# Minibinder substitutions against a HEPN domain protein

A tyrosine on an exposed strand is the landmark of this site on a HEPN domain-containing protein from the TACK group. The binder is a 69-residue miniprotein. Nothing here rests on binding measurements: every structure and effect is a prediction.

Target sequence: MMEMSIFAKFAKKYFEESEKDLERATRAFNVNDYSQAVFYAQQSVEKGVKAMLEFKKKVVYNHGPELISIFSDTFSSEWREEYNTIVEALEYLTEYYTRARYPFLFRGEVYGPSDIITKDIAEKGIELAKKTIKVVKDFLRRNNII

Starting binder: SNNFVIDADSLTLDDLYNLVEYYRLVKKSGEESEDYVQGFRDAVRRAIESHPGISEEEREELLRLLDEQ

Predicted complex (target, then binder):
Amino acid sequence: MMEMSIFAKFAKKYFEESEKDLERATRAFNVNDYSQAVFYAQQSVEKGVKAMLEFKKKVVYNHGPELISIFSDTFSSEWREEYNTIVEALEYLTEYYTRARYPFLFRGEVYGPSDIITKDIAEKGIELAKKTIKVVKDFLRRNNII
Amino acid sequence: SNNFVIDADSLTLDDLYNLVEYYRLVKKSGEESEDYVQGFRDAVRRAIESHPGISEEEREELLRLLDEQ
Repeated sequence: MMEMSIFAKFAKKYFEESEKDLERATRAFNVNDYSQAVFYAQQSVEKGVKAMLEFKKKVVYNHGPELISIFSDTFSSEWREEYNTIVEALEYLTEYYTRARYPFLFRGEVYGPSDIITKDIAEKGIELAKKTIKVVKDFLRRNNII
Repeated sequence: SNNFVIDADSLTLDDLYNLVEYYRLVKKSGEESEDYVQGFRDAVRRAIESHPGISEEEREELLRLLDEQ
């Protein structure tokens, strides 16, 4: 059997770490730590996307909005409908992750990140992360990485 | 098509060493085009040269390792 390329090895490791982060998100949700659930869900999705990018020999050390455009450009010629779920997950989780970075004022009161991440926000984030991981897993299986 | 998106500001010293080693493994494999290998080297070189948080000694060592072989 031919040995895996370094790109394939990195892709596999990114995916394994994405699965661990999804499990961490689920545990945080189950103990009502919704801000941590969103944090780990975002990390899970990001690493899953990086696994797919690494398989395509895209060496990316960047975060946030740029990742959406990199993913979309990389897969544009071989786009699958289920990749829309990945874009949705990146958009949703980056928005809530970014919005919750700093305390803010509203009508004279100071709010922190944990004040704005509700159960419903975290539940949707985890749902999108689970769907993303399934799409990434199917991709890596089709390409004999896992 | 830009195969390398490396934001130097987001990297630790260990990340830079890992990138140099990653480049060297890809080059040594002989499996990628000359253009891809050159692009990888150029991207890693730029990240080392522009990195705001490493010492001049660390920068010189990384560049030496990048050019080795």

The binder's first strand pairs with target V59 and Y61, the landmark tyrosine. Binder Y22, V26, E32 and Y36 cover a neighboring patch formed by target I6, F7, F10, E54 and K57. Each design is compared with the reference, the best design so far, beginning with the starting binder. Substitutions always refer to the binder.

## I6T and L19E

With I6T and L19E, predicted affinity decreases sharply. Binder I6, on the strand, and L19, in the first helix, both rest against target Y61 in the reference, whereas the variant has no reliable binding pose. A polar threonine and a charged glutamate probably make poor neighbors for the ring, though their effects cannot be separated.

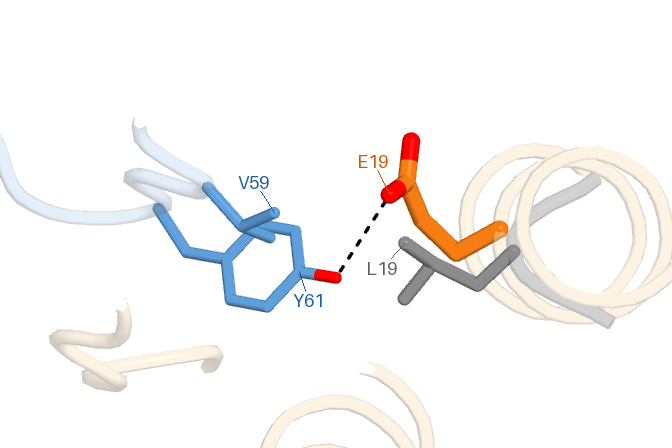
L19E beside target V59 and Y61, with the old side chain gray, the new one orange and target residues blue. The close-ups each come from a single predicted structure, whose polar contacts are dashed; a bond that most other predictions lack is treated as absent in the text.

## F4V and L19I

F4V with L19I leaves predicted binding essentially unchanged. The strand valine still meets target V59 and the isoleucine still meets Y61, so both contacts stay hydrophobic. Binder N3 loses its hydrogen bond to target K58 and binder V5 loses contact with target V60, at no evident net cost. The reference stays.

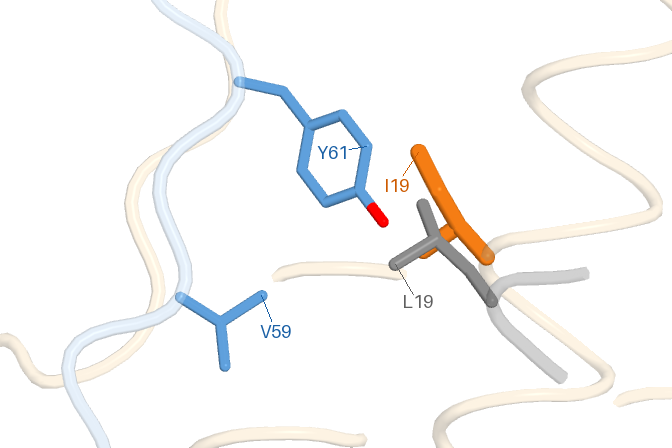
L19I with target V59 and Y61.

## F4W and L19V

The combination of F4W and L19V is disfavored by the calculation. Tryptophan keeps the contact with target V59 and valine the one with Y61, but the backbone hydrogen bond from binder D7 to Y61 disappears. A larger residue on the strand and a smaller one on the helix may shift how the binder sits.

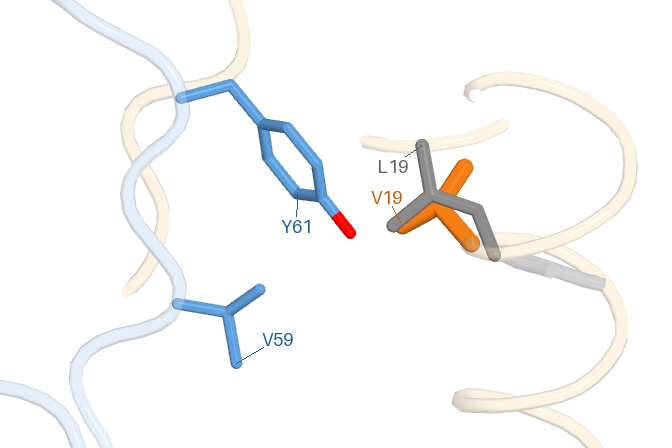
L19V with target V59 and Y61.

## F4K and Y22S

F4K plus Y22S is expected to reduce affinity greatly. In the reference, binder Y22 reaches from the first helix to target I6, F7, F10 and V59 and hydrogen-bonds to E54. Serine is too short to span that patch, while lysine puts a charge where binder F4 meets target V59. Either could explain why the variant cannot be placed with confidence.

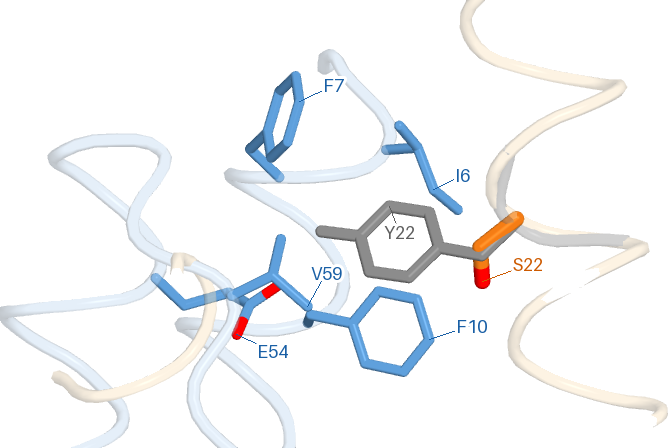
Y22S overlaid on the reference pose, with target I6, F7, F10, E54 and V59.

## E32D and Y36E

The design carrying E32D and Y36E is far inferior by the score. Binder E32, in a loop, and Y36, in the second helix, normally lie against target F7 and K57; E32 forms a salt bridge with the lysine and Y36 hydrogen-bonds to its backbone. The variant has no dependable pose, suggesting that extra negative charge cannot make up for a lost ring and a shorter reach.

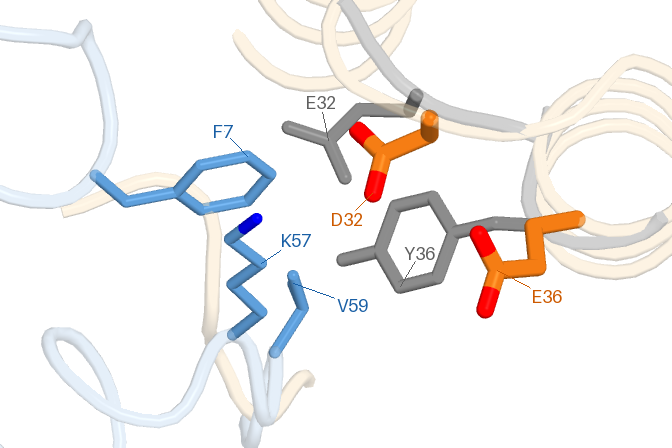
Y36E and E32D overlaid on the reference pose, with target F7, K57 and V59.

## N2G and E32K

Predicted binding is strongly reduced by N2G and E32K. Binder N2 only grazes target K58 in the reference, while E32 pairs with target K57. Reversing that charge plausibly turns attraction into repulsion, and glycine may loosen the binder's terminus. No convincing pose emerges to distinguish these explanations.

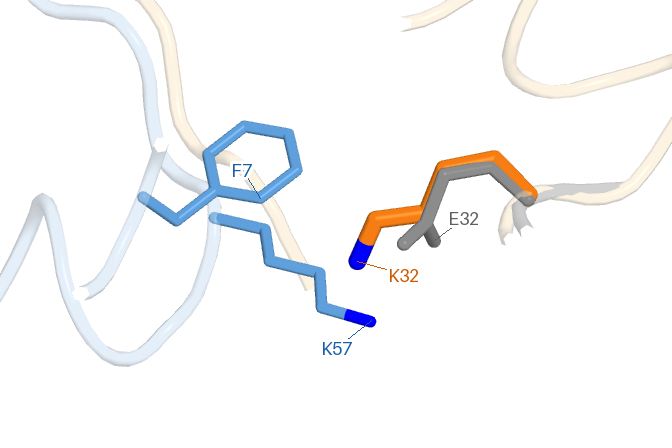
E32K overlaid on the reference pose, with target F7 and K57.

## V5L and D7A

V5L and D7A make no appreciable difference to predicted affinity. Leucine keeps the backbone hydrogen bonds to target V59 and Y61 and the contact with V60, trading I70 for N62 and E66. Alanine preserves the backbone bond to Y61, which needs no particular side-chain group, and binder N3 settles against target K58. Neither substitution is kept.

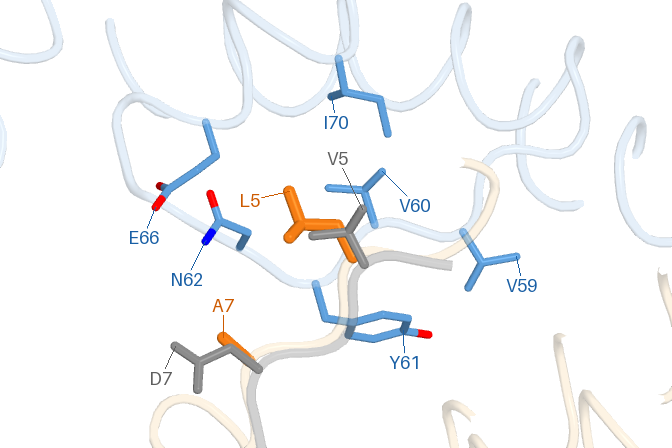
V5L and D7A with target V59, V60, Y61, N62, E66 and I70.

## V5Y and D7R

V5Y together with D7R is expected to enhance affinity. Tyrosine retains the strand pairing and offers target V60 and I70 a broader surface than valine does. In the following loop, arginine gives up the backbone bond to target Y61 but forms a salt bridge with E66, while binder I6 loses contact with Y61. Either the ring or the charge pair could supply the gain. This design becomes the reference.

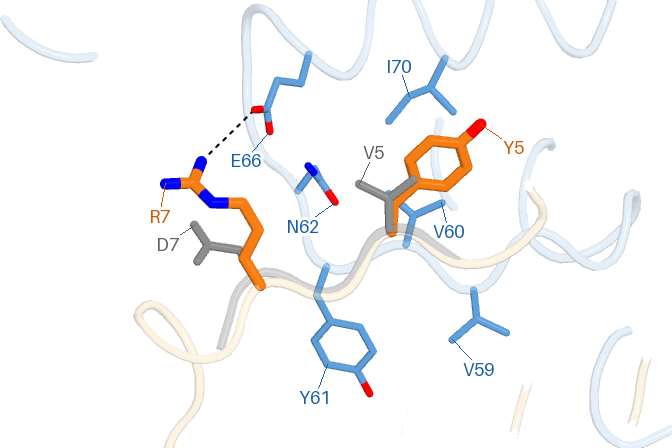
V5Y and D7R with target V59, V60, Y61, N62, E66 and I70.

## D15E and Y22R

Predicted affinity increases with D15E and Y22R. Arginine still lies along target F7, F10 and V59, though no longer I6, and replaces the hydrogen bond to E54 with a salt bridge. Its long stem and charged tip seem suited to an aromatic patch bordered by an acid. Binder I6 gains contact with target V59. Position 15 goes from brushing target Y61 to having no persistent contact, so Y22R is the likelier contributor, although it is not tested alone. Both enter the reference.

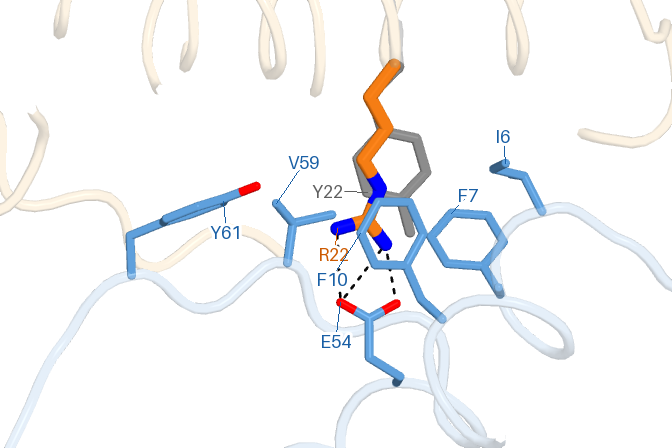
Y22R with target I6, F7, F10, E54, V59 and Y61.

## N3E and L19F

The calculation strongly disfavors N3E with L19F. Glutamate turns the hydrogen bond to target K58 into a salt bridge and keeps the backbone bond to V59, and phenylalanine still touches Y61. The only loss elsewhere is between binder R7 and target N62. These contacts do not explain so large a drop; crowding by the new ring is one possibility.

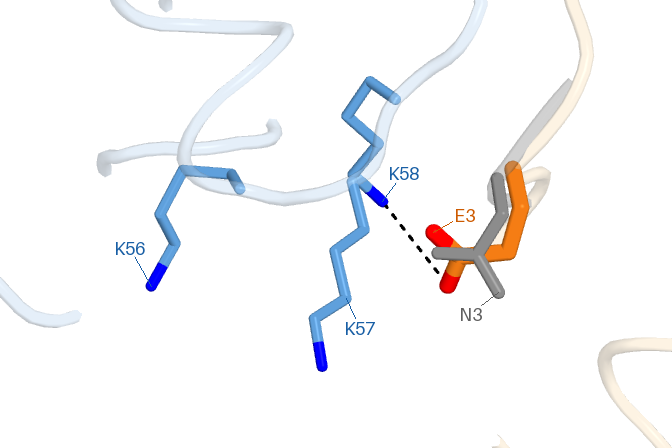
N3E with target K56, K57 and K58.

## R22K and E32K

For R22K and E32K, predicted binding is reduced. Binder K22 keeps the salt bridge to target E54 and the contacts with F7 and F10, exchanging V59 for I6. Binder K32 stays by target F7 but loses K57, a likely source of the penalty. New contacts from binder R7 to the target Y61 backbone, L25 to target I6 and E31 to target F7 do not compensate. A pose survives here, so E32K does not always abolish it.

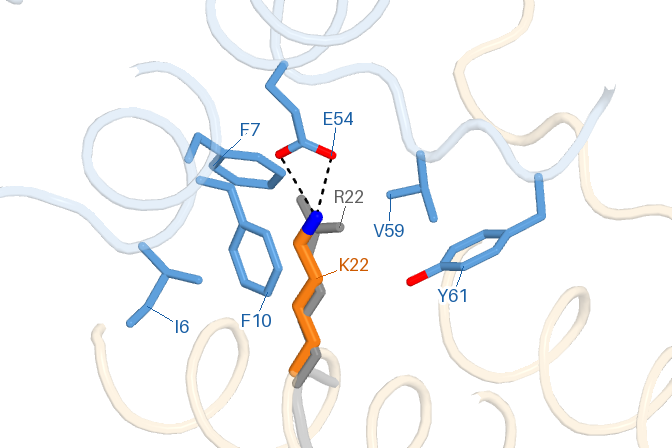
R22K with target I6, F7, F10, E54, V59 and Y61.

## Y5V and S10N

Y5V combined with S10N is inferior by the score. Valine has the same partners as tyrosine, including target V60 and I70, but less surface to offer. In the loop, binder S10 hydrogen-bonds to the target Y61 backbone, whereas asparagine only skims N62 and H63. Binder R7 regains its backbone bond to Y61, but binder N3, I6 and R22 lose their links to target K58, V59 and F7, respectively. Either substitution could be responsible.

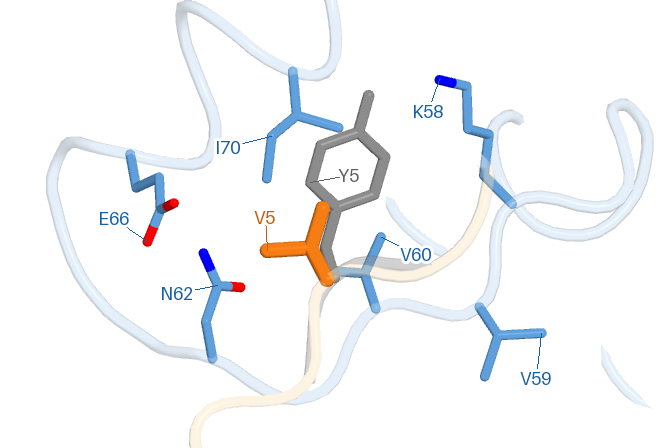
Y5V with target K58, V59, V60, N62, E66 and I70.

## N3Q and F40H

N3Q and F40H bring a large decrease in predicted affinity. Glutamine keeps the bonds to target K58 and V59, leans against K58 and adds a hydrogen bond to the K57 backbone. In the second helix, however, histidine hardly reaches target V59, which binder F40 covers. Losing that hydrophobic cover is a plausible cause. Binder L25 also gains target I6, and binder R7 loses target N62.

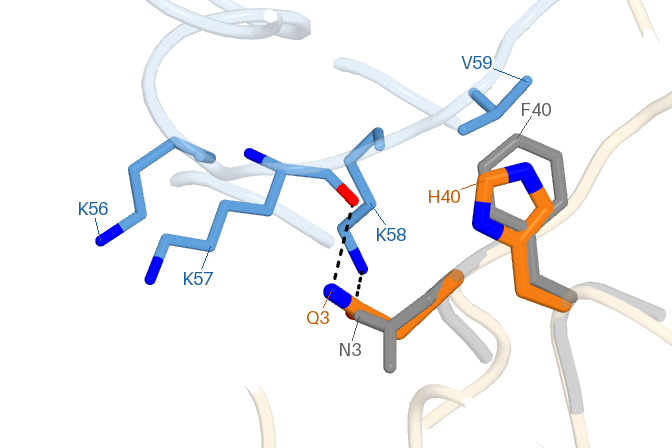
N3Q and F40H with target K56, K57, K58 and V59.

## F4V and R7I

Pairing F4V with R7I is expected to reduce affinity substantially. Isoleucine cannot form the salt bridge to target E66 and scarcely meets N62. Binder V4 and I6 lose target V59, and binder L19 loses Y61, although binder F40 gains target F7. Because F4V is tolerated alongside L19I, and position 7 tolerates an uncharged alanine, the trouble may be the branched isoleucine in this loop or the combination itself.

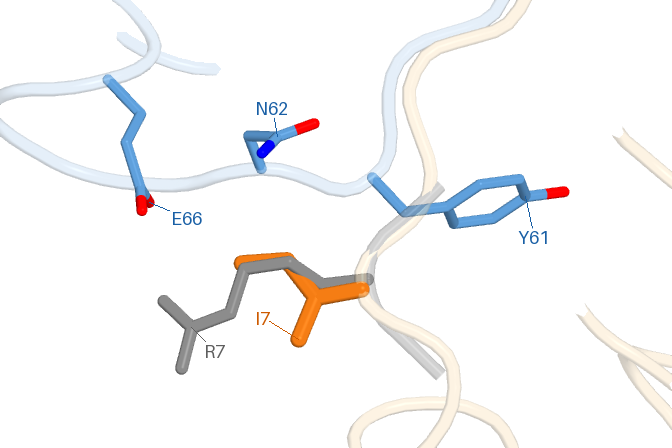
R7I with target Y61, N62 and E66.

## R7D and L13A

Predicted binding is improved by R7D and L13A. Aspartate restores the backbone bond to target Y61 and stays against N62, despite trading the salt bridge with E66 for a close approach of like charges. Binder R22 gains a hydrogen bond to target Y61, and binder L25 meets target I6. Position 13, in the first helix, has no lasting target contact before or after, so any effect there is presumably indirect. Better seating around Y61 may outweigh the repulsion. This is the new reference.

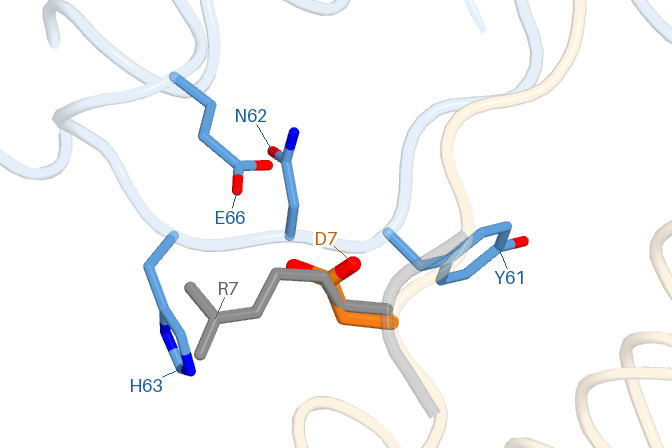
R7D with target Y61, N62, H63 and E66.

## D7P and Y36H

With D7P and Y36H, predicted affinity decreases. Proline remains against target N62 and removes the like-charge encounter, but it has no backbone NH, and the bond to Y61 is lost. Binder R22 also loses its bond to Y61. Histidine preserves the tyrosine's contacts with target F7 and K57, including the hydrogen bond. Weaker anchoring at Y61 may matter, though the smaller, more polar ring could also contribute.

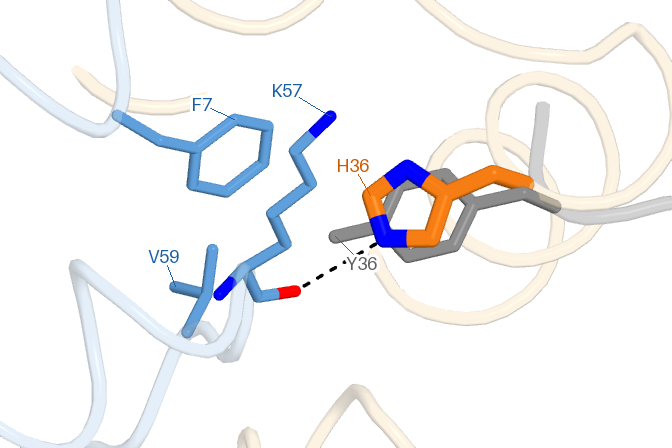
Y36H with target F7, K57 and V59.

## Y5F and D7R

Y5F and D7R are neither favored nor disfavored by the calculation. Phenylalanine keeps the strand pairing and the contacts with target V60 and I70, suggesting that the hydroxyl is dispensable. Arginine recovers the salt bridge with target E66 while holding the Y61 backbone bond and the N62 contact, but binder R22 loses its hydrogen bond to Y61. These changes may offset one another, and the reference stands.

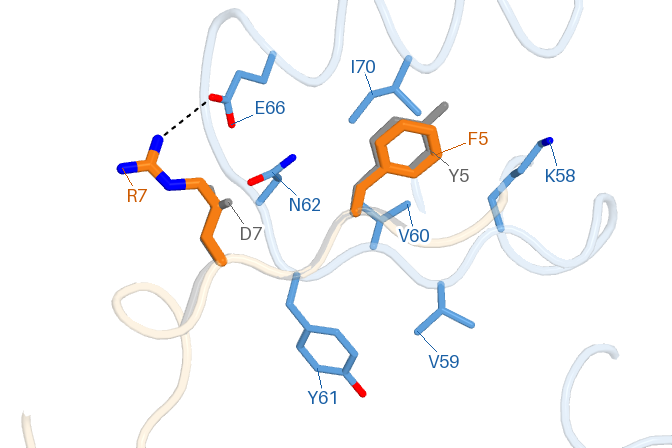
Y5F and D7R with target K58, V59, V60, Y61, N62, E66 and I70.

## The final design

The best design overall is the one obtained with R7D and L13A. It differs from the start by V5Y, L13A, D15E and Y22R, with position 7 back at aspartate. It is far superior to the starting binder by the score, and its interface is modelled with confidence.

Final binder: SNNFYIDADSLTADELYNLVERYRLVKKSGEESEDYVQGFRDAVRRAIESHPGISEEEREELLRLLDEQ

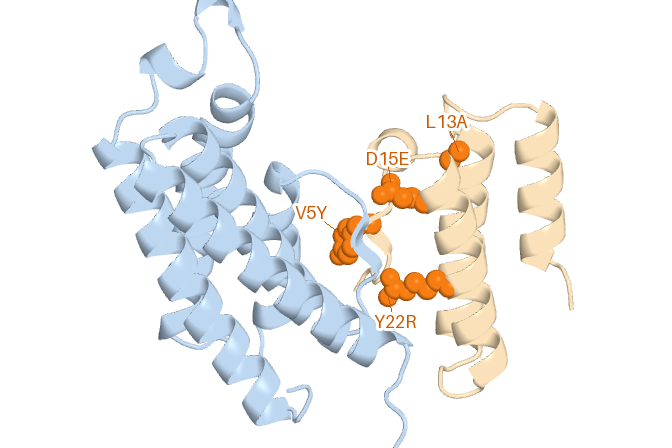
The final complex, with the target pale blue, the binder pale orange and side chains that differ from the start as orange spheres.

## What the target wants

Because substitutions come in pairs, preferences at single positions are inferences. The predictions favor a binder strand that pairs with target V59 and Y61 through positions 3, 5 and 7, with an aromatic residue at 5 over target V60 and I70. They also favor hydrophobic cover for V59 and Y61 from binder F4, I6, L11, F40 and a leucine or isoleucine at 19.

On the neighboring patch, the calculation favors arginine at binder position 22, lying across target F7 and F10 and pairing with E54. Binder E32 and Y36 are best retained against target F7 and K57. Position 7 accommodates aspartate or arginine, so a salt bridge to target E66 appears optional.

The substitutions to avoid, each seen in disfavored designs, are polar or charged replacements at binder positions 4, 6, 19 and 40, serine at 22, lysine at 32, glutamate at 36, and isoleucine or proline at 7. An added salt bridge or hydrogen bond does not by itself ensure better predicted binding.